Review of a minibinder against the VapC9 PIN-like domain

The starting design is a helical, 65-residue minibinder that lies across a helix and neighbouring loops of an archaeal VapC9 PIN-like domain-containing protein.

Target sequence: MDLIIDACGWTAAVDASVNLDHALLPLVGRPTWLVPEGVREELSAIDLQRRGLLLALLDQRATVVEAPEAGLHPDDHIVDLAVQRRAATLTVDRGLKGRLIQAGCPVIEVVDGHRLRRIDP

Starting binder sequence: SISKEEFERELKEEIKRTGGDLAEAIIRVVERRGISFEEAAELLPEFAEEIRDAKERLERRRRAQ

All structures here are computed, and each effect on binding is a model's judgment of the interface rather than a measurement. The binder's first helix sets K4 and E8 beside target R51, L11, K12 and I15 against target L53, and K16 against target Q60. Binder loop residue F47 covers target L53 and L54, while binder G20, E46 and D53 hydrogen-bond to target R61, S17 and N19, respectively. Every substitution below is in the binder, and each mutant is compared with the parent, the best design up to that point.

The first mutant makes K to I at position 12, A to L at 23, F to Y at 47 and E to N at 50. K12 lies on target L53 and bonds to the R51 backbone, A23 has no steady partner, F47 covers target L53 and L54, and E50 grazes target V18 and N19. Following these substitutions, the complex shows greatly improved predicted binding, and the mutant becomes the parent. The pose shifts, putting I12 against target L53 and A56, and L23 against target S17. Y47 hydrogen-bonds to the target's R50 backbone, N50 to its V14 backbone and S17, and binder D53 also to S17. Nonpolar cover and added hydrogen bonds plausibly share the credit.

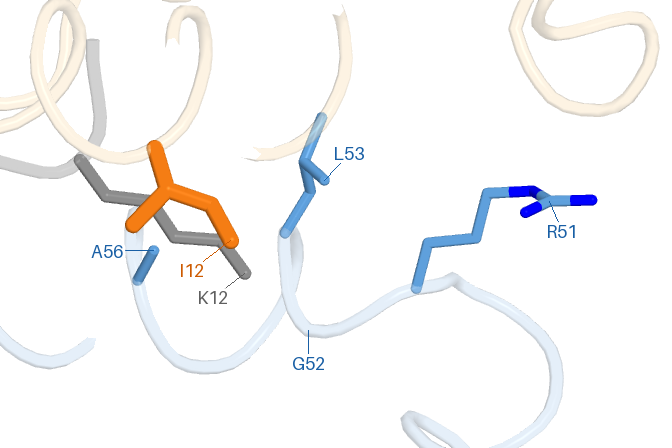
K to I at position 12 near target R51, G52, L53 and A56, with the old side chain gray, the new one orange and target residues blue. Here and below, any dashes link polar atoms that lie close in one sampled model; some don't hold up in repeat predictions, and the text doesn't count them.

Next come K to R at position 4, I to T at 15, L to R at 22 and Y to I at 47. K4 sits by target R51, I15 and L22 share target L57, and Y47 engages target R50 and L53. Bottom line on this set: far poorer predicted binding. The model cannot place the mutant reliably. Polar groups facing a leucine patch, and a lost ring at 47, are likely liabilities.

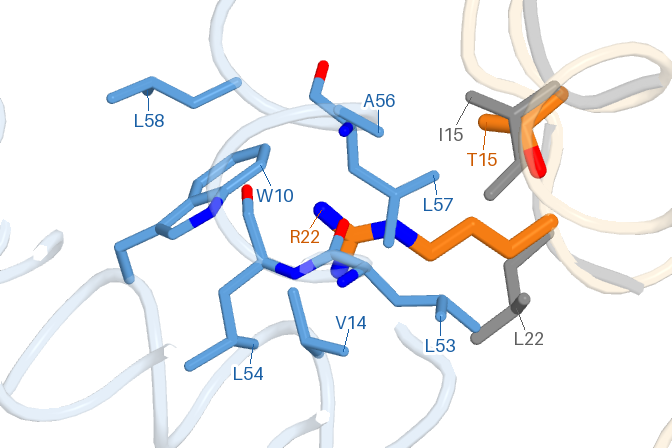
L to R at position 22 and I to T at 15, overlaid on the parent's pose near target L53, A56 and L57.

Another mutant pairs K to T at position 16, which rests on target Q60, with D to L at 53, which bonds to target S17. Relative to the parent, predicted binding deteriorates sharply. No dependable pose emerges. Threonine is short and a poor helix former, and leucine cannot hydrogen-bond through its side chain, so either could contribute.

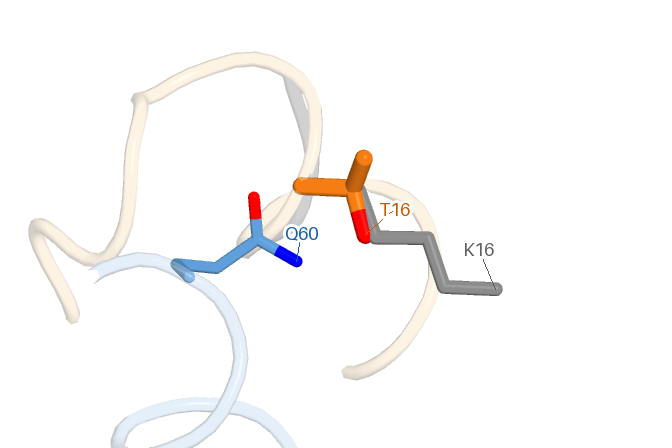
K to T at position 16, overlaid on the parent's pose beside target Q60.

E to Q at position 8 comes with L to G at 11 and L to K at 23. The old residues form a salt bridge with target R51, cover target L53 and touch target S17, respectively. Due to these substitutions, the modelled interaction is badly undermined. All three replacements only brush the target. Glycine probably both uncovers target L53 and loosens the binder's helix.

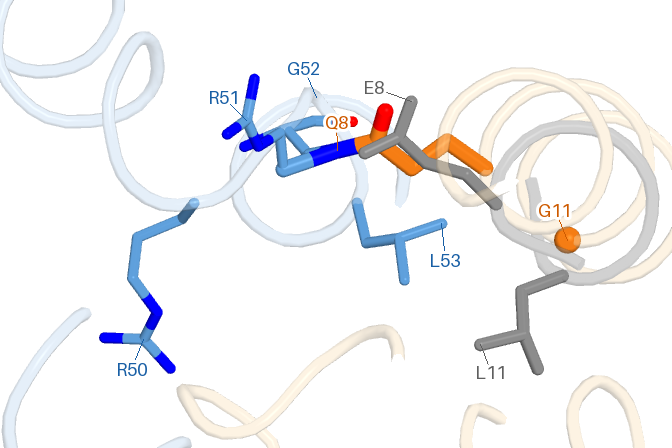
E to Q at position 8 and L to G at 11, near target R50, R51, G52 and L53.

I to M at position 2 is paired with E to G at 49. I2 has no steady target contact, and E49 only skims target D15. Following this pair, the complex shows improved predicted binding, and both substitutions enter the parent. Neither new residue holds a contact, so the contacts do not explain the gain. Removing an acid near target D15 may ease repulsion.

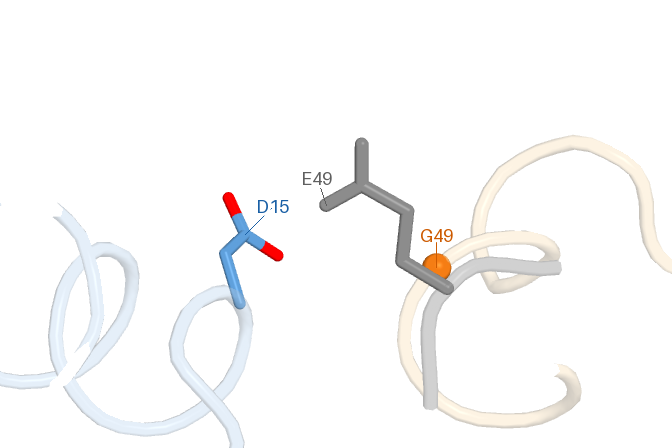
E to G at position 49, beside target D15.

The next substitutions are I to M at position 15, L to H at 23 and Y to S at 47. I15 covers target A56 and L57, L23 meets target S17, and Y47 holds target R50 and L53. Bottom line: much poorer binding is predicted. In a shifted pose, H23 hydrogen-bonds to target S17, but M15 and S47 scarcely reach the target. Binder I12 and L22 lose their leucine partners, and N50 its bond to target V14. New polar contacts apparently cannot replace that fit.

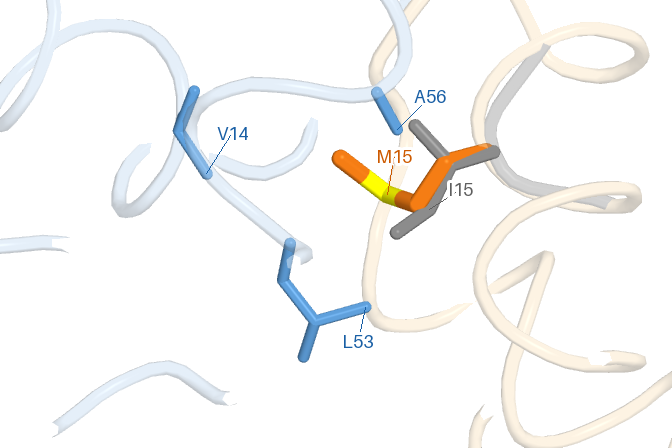
I to M at position 15 near target V14, L53 and A56, with the old binder overlaid on the new pose.

K to N at position 16, G to L at 20, E to D at 46 and Y to S at 47 go in together. K16 touches target Q60, G20 grazes target L57 and Q60, E46 leans on target R51, and Y47 on target R50 and L53. Against the parent, computed binding deteriorates steeply. The placement is uncertain. Besides the missing ring, leucine may strain a loop that suits glycine.

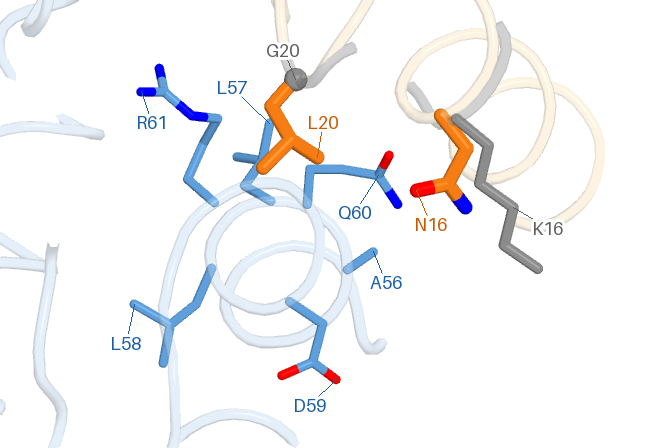
G to L at position 20 and K to N at 16, overlaid on the parent's pose near target L57, Q60 and R61.

A further mutant carries K to Y at position 16, L to T at 23, L to D at 44 and Y to D at 47. The old residues contact target Q60, S17, R51 and the R50/L53 pair, respectively. Due to this set, the predicted interaction is severely undermined. No trustworthy pose results. Aspartates might seem suited to arginines, but here they probably strip cover from target L53 and the arginines' nonpolar stems.

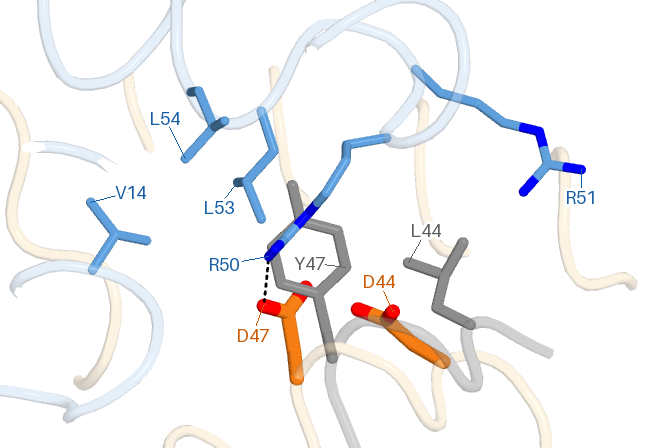
Y to D at position 47 and L to D at 44, near target R50, R51 and L53.

Next are K to R at position 4, E to A at 10, T to V at 18 and E to A at 46. K4 skims target R51 and E46 rests on it, while E10 and T18 have no steady partners. Following these substitutions, the complex shows essentially unchanged predicted binding, and the parent stays. A46 meets target R50, and the other three hold no contact. Binder E8 trades its salt bridge for contact with target L53, and K16 leaves target Q60, suggesting that neither lost contact is indispensable.

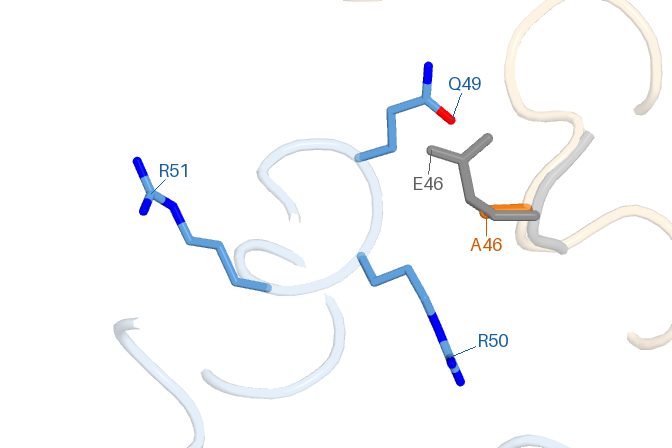
E to A at position 46, near target Q49, R50 and R51.

E to Q at position 5 and E to I at 8 replace salt-bridge partners of target R51. With them come K to H at 16, beside target Q60, and Y to E at 47, beside target R50 and L53. Bottom line on the four: far poorer expected binding. The model settles on no clear pose. Neutralising both acids while putting a charge against target L53 is a plausible cause.

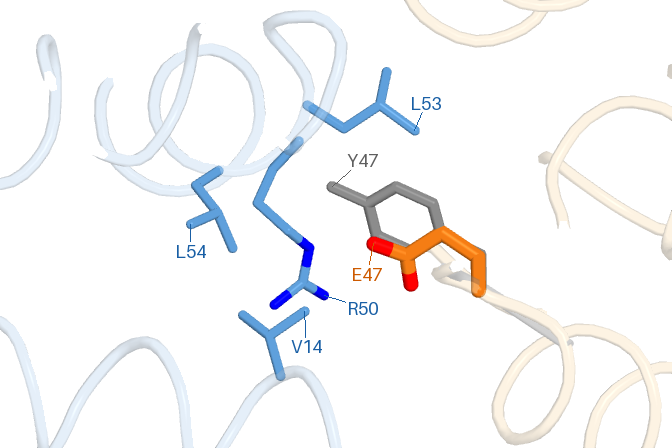
Y to E at position 47, overlaid on the parent's pose near target R50, L53 and L54.

Another mutant takes I to F at position 12, I to M at 15 and L to W at 44. The isoleucines together cover target L53, A56 and L57, and L44 lies against target R51. Relative to the parent, modelled binding deteriorates greatly. The binder has no reliable placement. All three replacements are hydrophobic, so size and shape are the likelier problem.

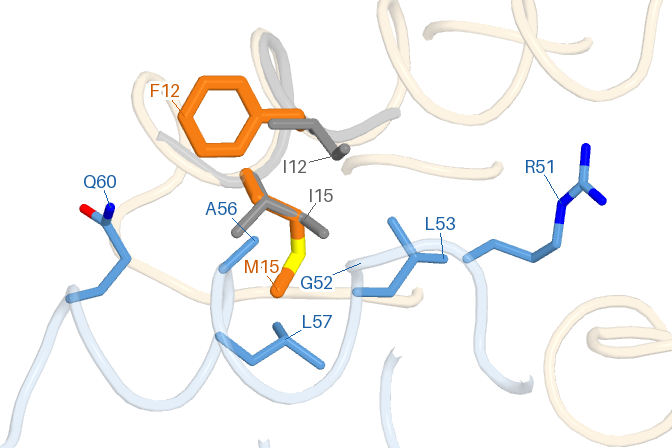
I to F at position 12 and I to M at 15, overlaid on the parent's pose near target L53, A56 and L57.

E to D at position 8, Y to H at 47 and D to A at 53 follow. E8 pairs with target R51, Y47 bonds to the target's R50 backbone while covering R50 and L53, and D53 bonds to target S17. Due to these substitutions, the predicted interaction is reinforced, and this mutant becomes the parent. D8 keeps the salt bridge and H47 repeats tyrosine's contacts, though A53 only grazes target S17. Target R51 gains a salt bridge from binder E46 and a hydrogen bond from the L43 backbone. That fuller grip may outweigh the loss of binder I12's contact with target L53 and L23's with target S17.

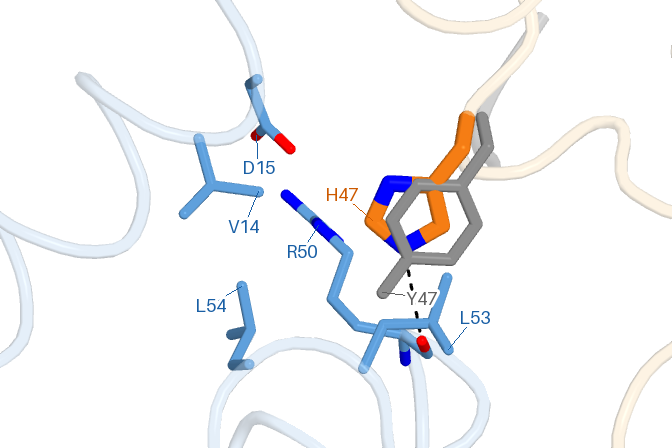
Y to H at position 47, near target V14, R50, L53 and L54.

Next come I to E at position 12, G to V at 19, L to Q at 43 and E to N at 46. I12 covers target A56, G19 skims target Q60 and R61, and both L43 and E46 engage target R51. Following this set, the complex shows heavily impaired predicted binding. Its pose is unresolved. A charge facing target A56 and one fewer acid near target R51 could both matter.

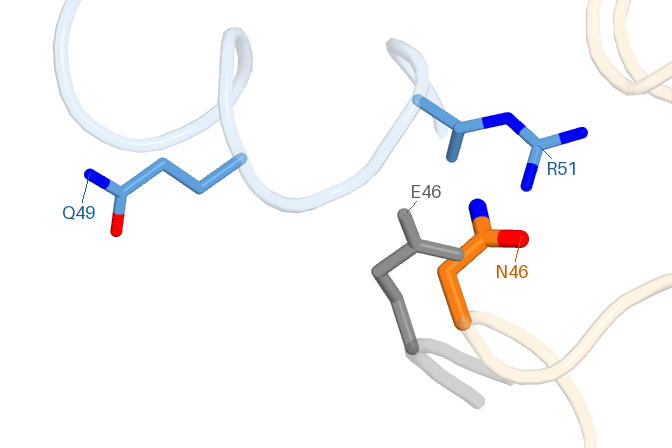
E to N at position 46, overlaid on the parent's pose near target Q49 and R51.

L to M at position 11 and L to Y at 22 replace the leucines that touch target L53 and L57, respectively. Bottom line on the pair: poorer predicted binding. M11 keeps its partner, Y22 spreads over target V14, L53 and L57, and binder I12 regains target L53. The wider contact does not explain the decline; the new side chains may simply fit less well.

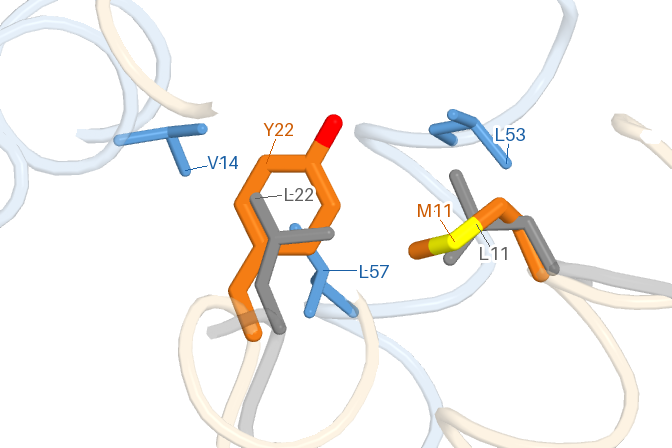
L to Y at position 22 and L to M at 11, near target V14, L53 and L57.

The next mutant makes I to A at position 12, I to V at 15, E to S at 46 and N to E at 50. The isoleucines cover target A56 and L57, E46 pairs with target R51, and N50 bonds to target V14 and S17. Against the parent, predicted binding deteriorates sharply. The binder docks differently, with A12 on target G52 and L53, V15 on target A56, S46 by target V18 and L20, and E50 at target Q60. Trimming the hydrophobic face while changing the polar anchors probably leaves too little to fix the pose.

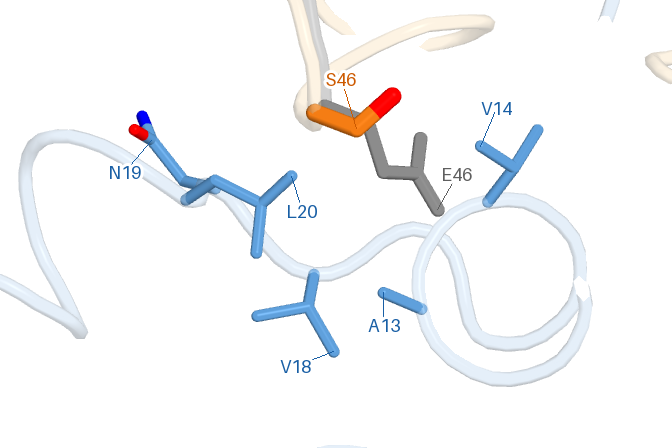
E to S at position 46 near target V18, N19 and L20, with the old binder overlaid on the new pose.

D to E at position 8 and H to Y at 47 restore earlier residues facing target R51 and R50. They come with G to T at 19 and A to L at 53, which lightly touch target Q60/R61 and S17, respectively. Due to these substitutions, the computed interaction is strongly undermined. E8 and Y47 resume their contacts, T19's backbone bonds to target R61, and the new leucine grazes target A16 and S17. Binder L43 loses its bond to target R51, but that hardly explains so large a drop. Since E8 and Y47 served earlier parents, suspicion falls on positions 19 and 53.

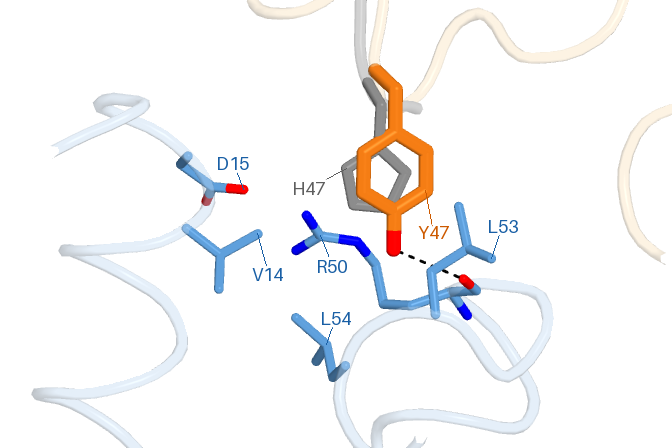
H to Y at position 47, near target V14, R50, L53 and L54.

D to Q at position 8 and E to Q at 46 replace the salt-bridge partners of target R51. They join K to L at 16, which rests on target Q60, and G to L at 20, which skims target L57 and Q60. Following these substitutions, the complex shows severely impaired predicted binding. No convincing pose is found. Losing both acids is a likely burden, as is leucine in the glycine loop.

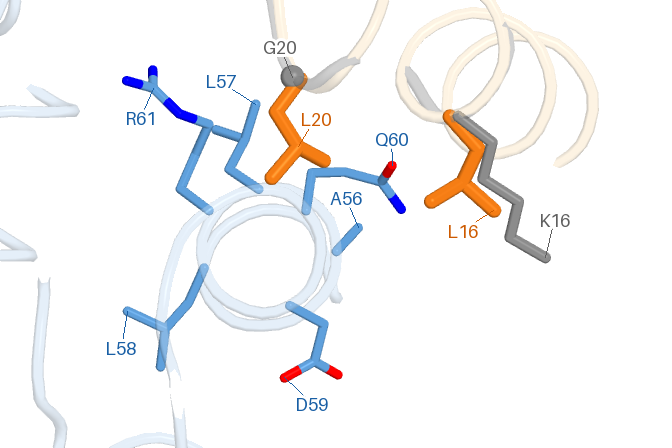
G to L at position 20 and K to L at 16, overlaid on the parent's pose near target L57, Q60 and R61.

E to F at position 46 is paired with N to E at 50. E46 forms a salt bridge with target R51, and N50 bonds to the target's V14 backbone and S17. Bottom line on this pair: far poorer predicted binding. The model cannot position the binder with confidence. Phenylalanine cannot form the salt bridge, and glutamate lacks asparagine's donor group and brings a charge near target D15.

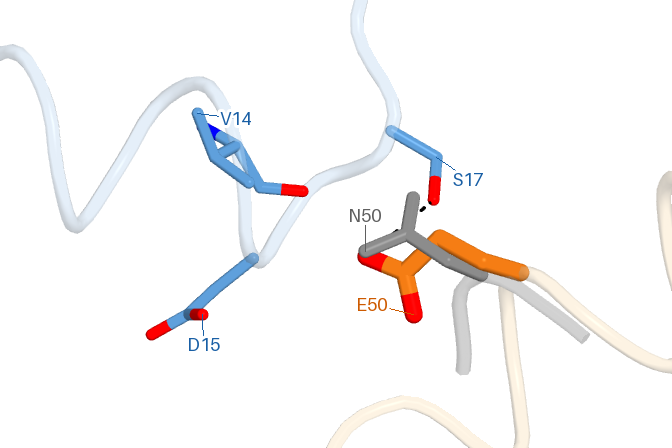
N to E at position 50, near target V14, D15 and S17.

The best design overall is the parent formed by E to D at position 8, Y to H at 47 and D to A at 53. It also carries M2, I12, L23, G49 and N50. Its modelled interface is confident, and its predicted binding is far better than the starting design's.

Final binder sequence: SMSKEEFDRELIEEIKRTGGDLLEAIIRVVERRGISFEEAAELLPEHAGNIRAAKERLERRRRAQ

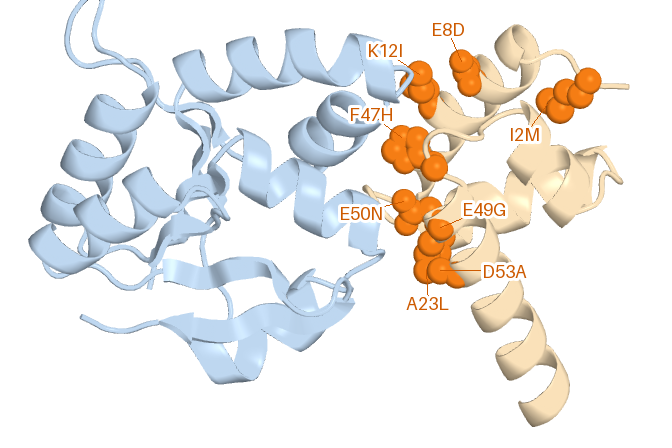
The whole final complex, with the target pale blue, the binder pale orange and side chains that differ from the start as orange spheres.

Because substitutions always came in groups, the lessons are inferences. The predictions favor medium-sized, branched hydrophobic side chains over target L53, A56 and L57, supplied by binder L11, I12, I15 and L22. They favor a ring that can donate a hydrogen bond at binder position 47, histidine or tyrosine, to cover target L53 and reach the R50 backbone. Asparagine at binder position 50 suits the target's V14 backbone and S17. Target R51 is best served by acids at binder positions 8 and 46, with L44 alongside, although one mutant gives up an acid there at no evident cost.

The predictions also favor keeping binder K16, G19 and G20 near target Q60, since every mutant that replaces one fares much worse. They argue against charges or large changes of size on the hydrophobic face, a residue without a ring at binder position 47, glutamate at 50 and leucine at 53. Extra contacts alone do not bring better predicted binding on this target.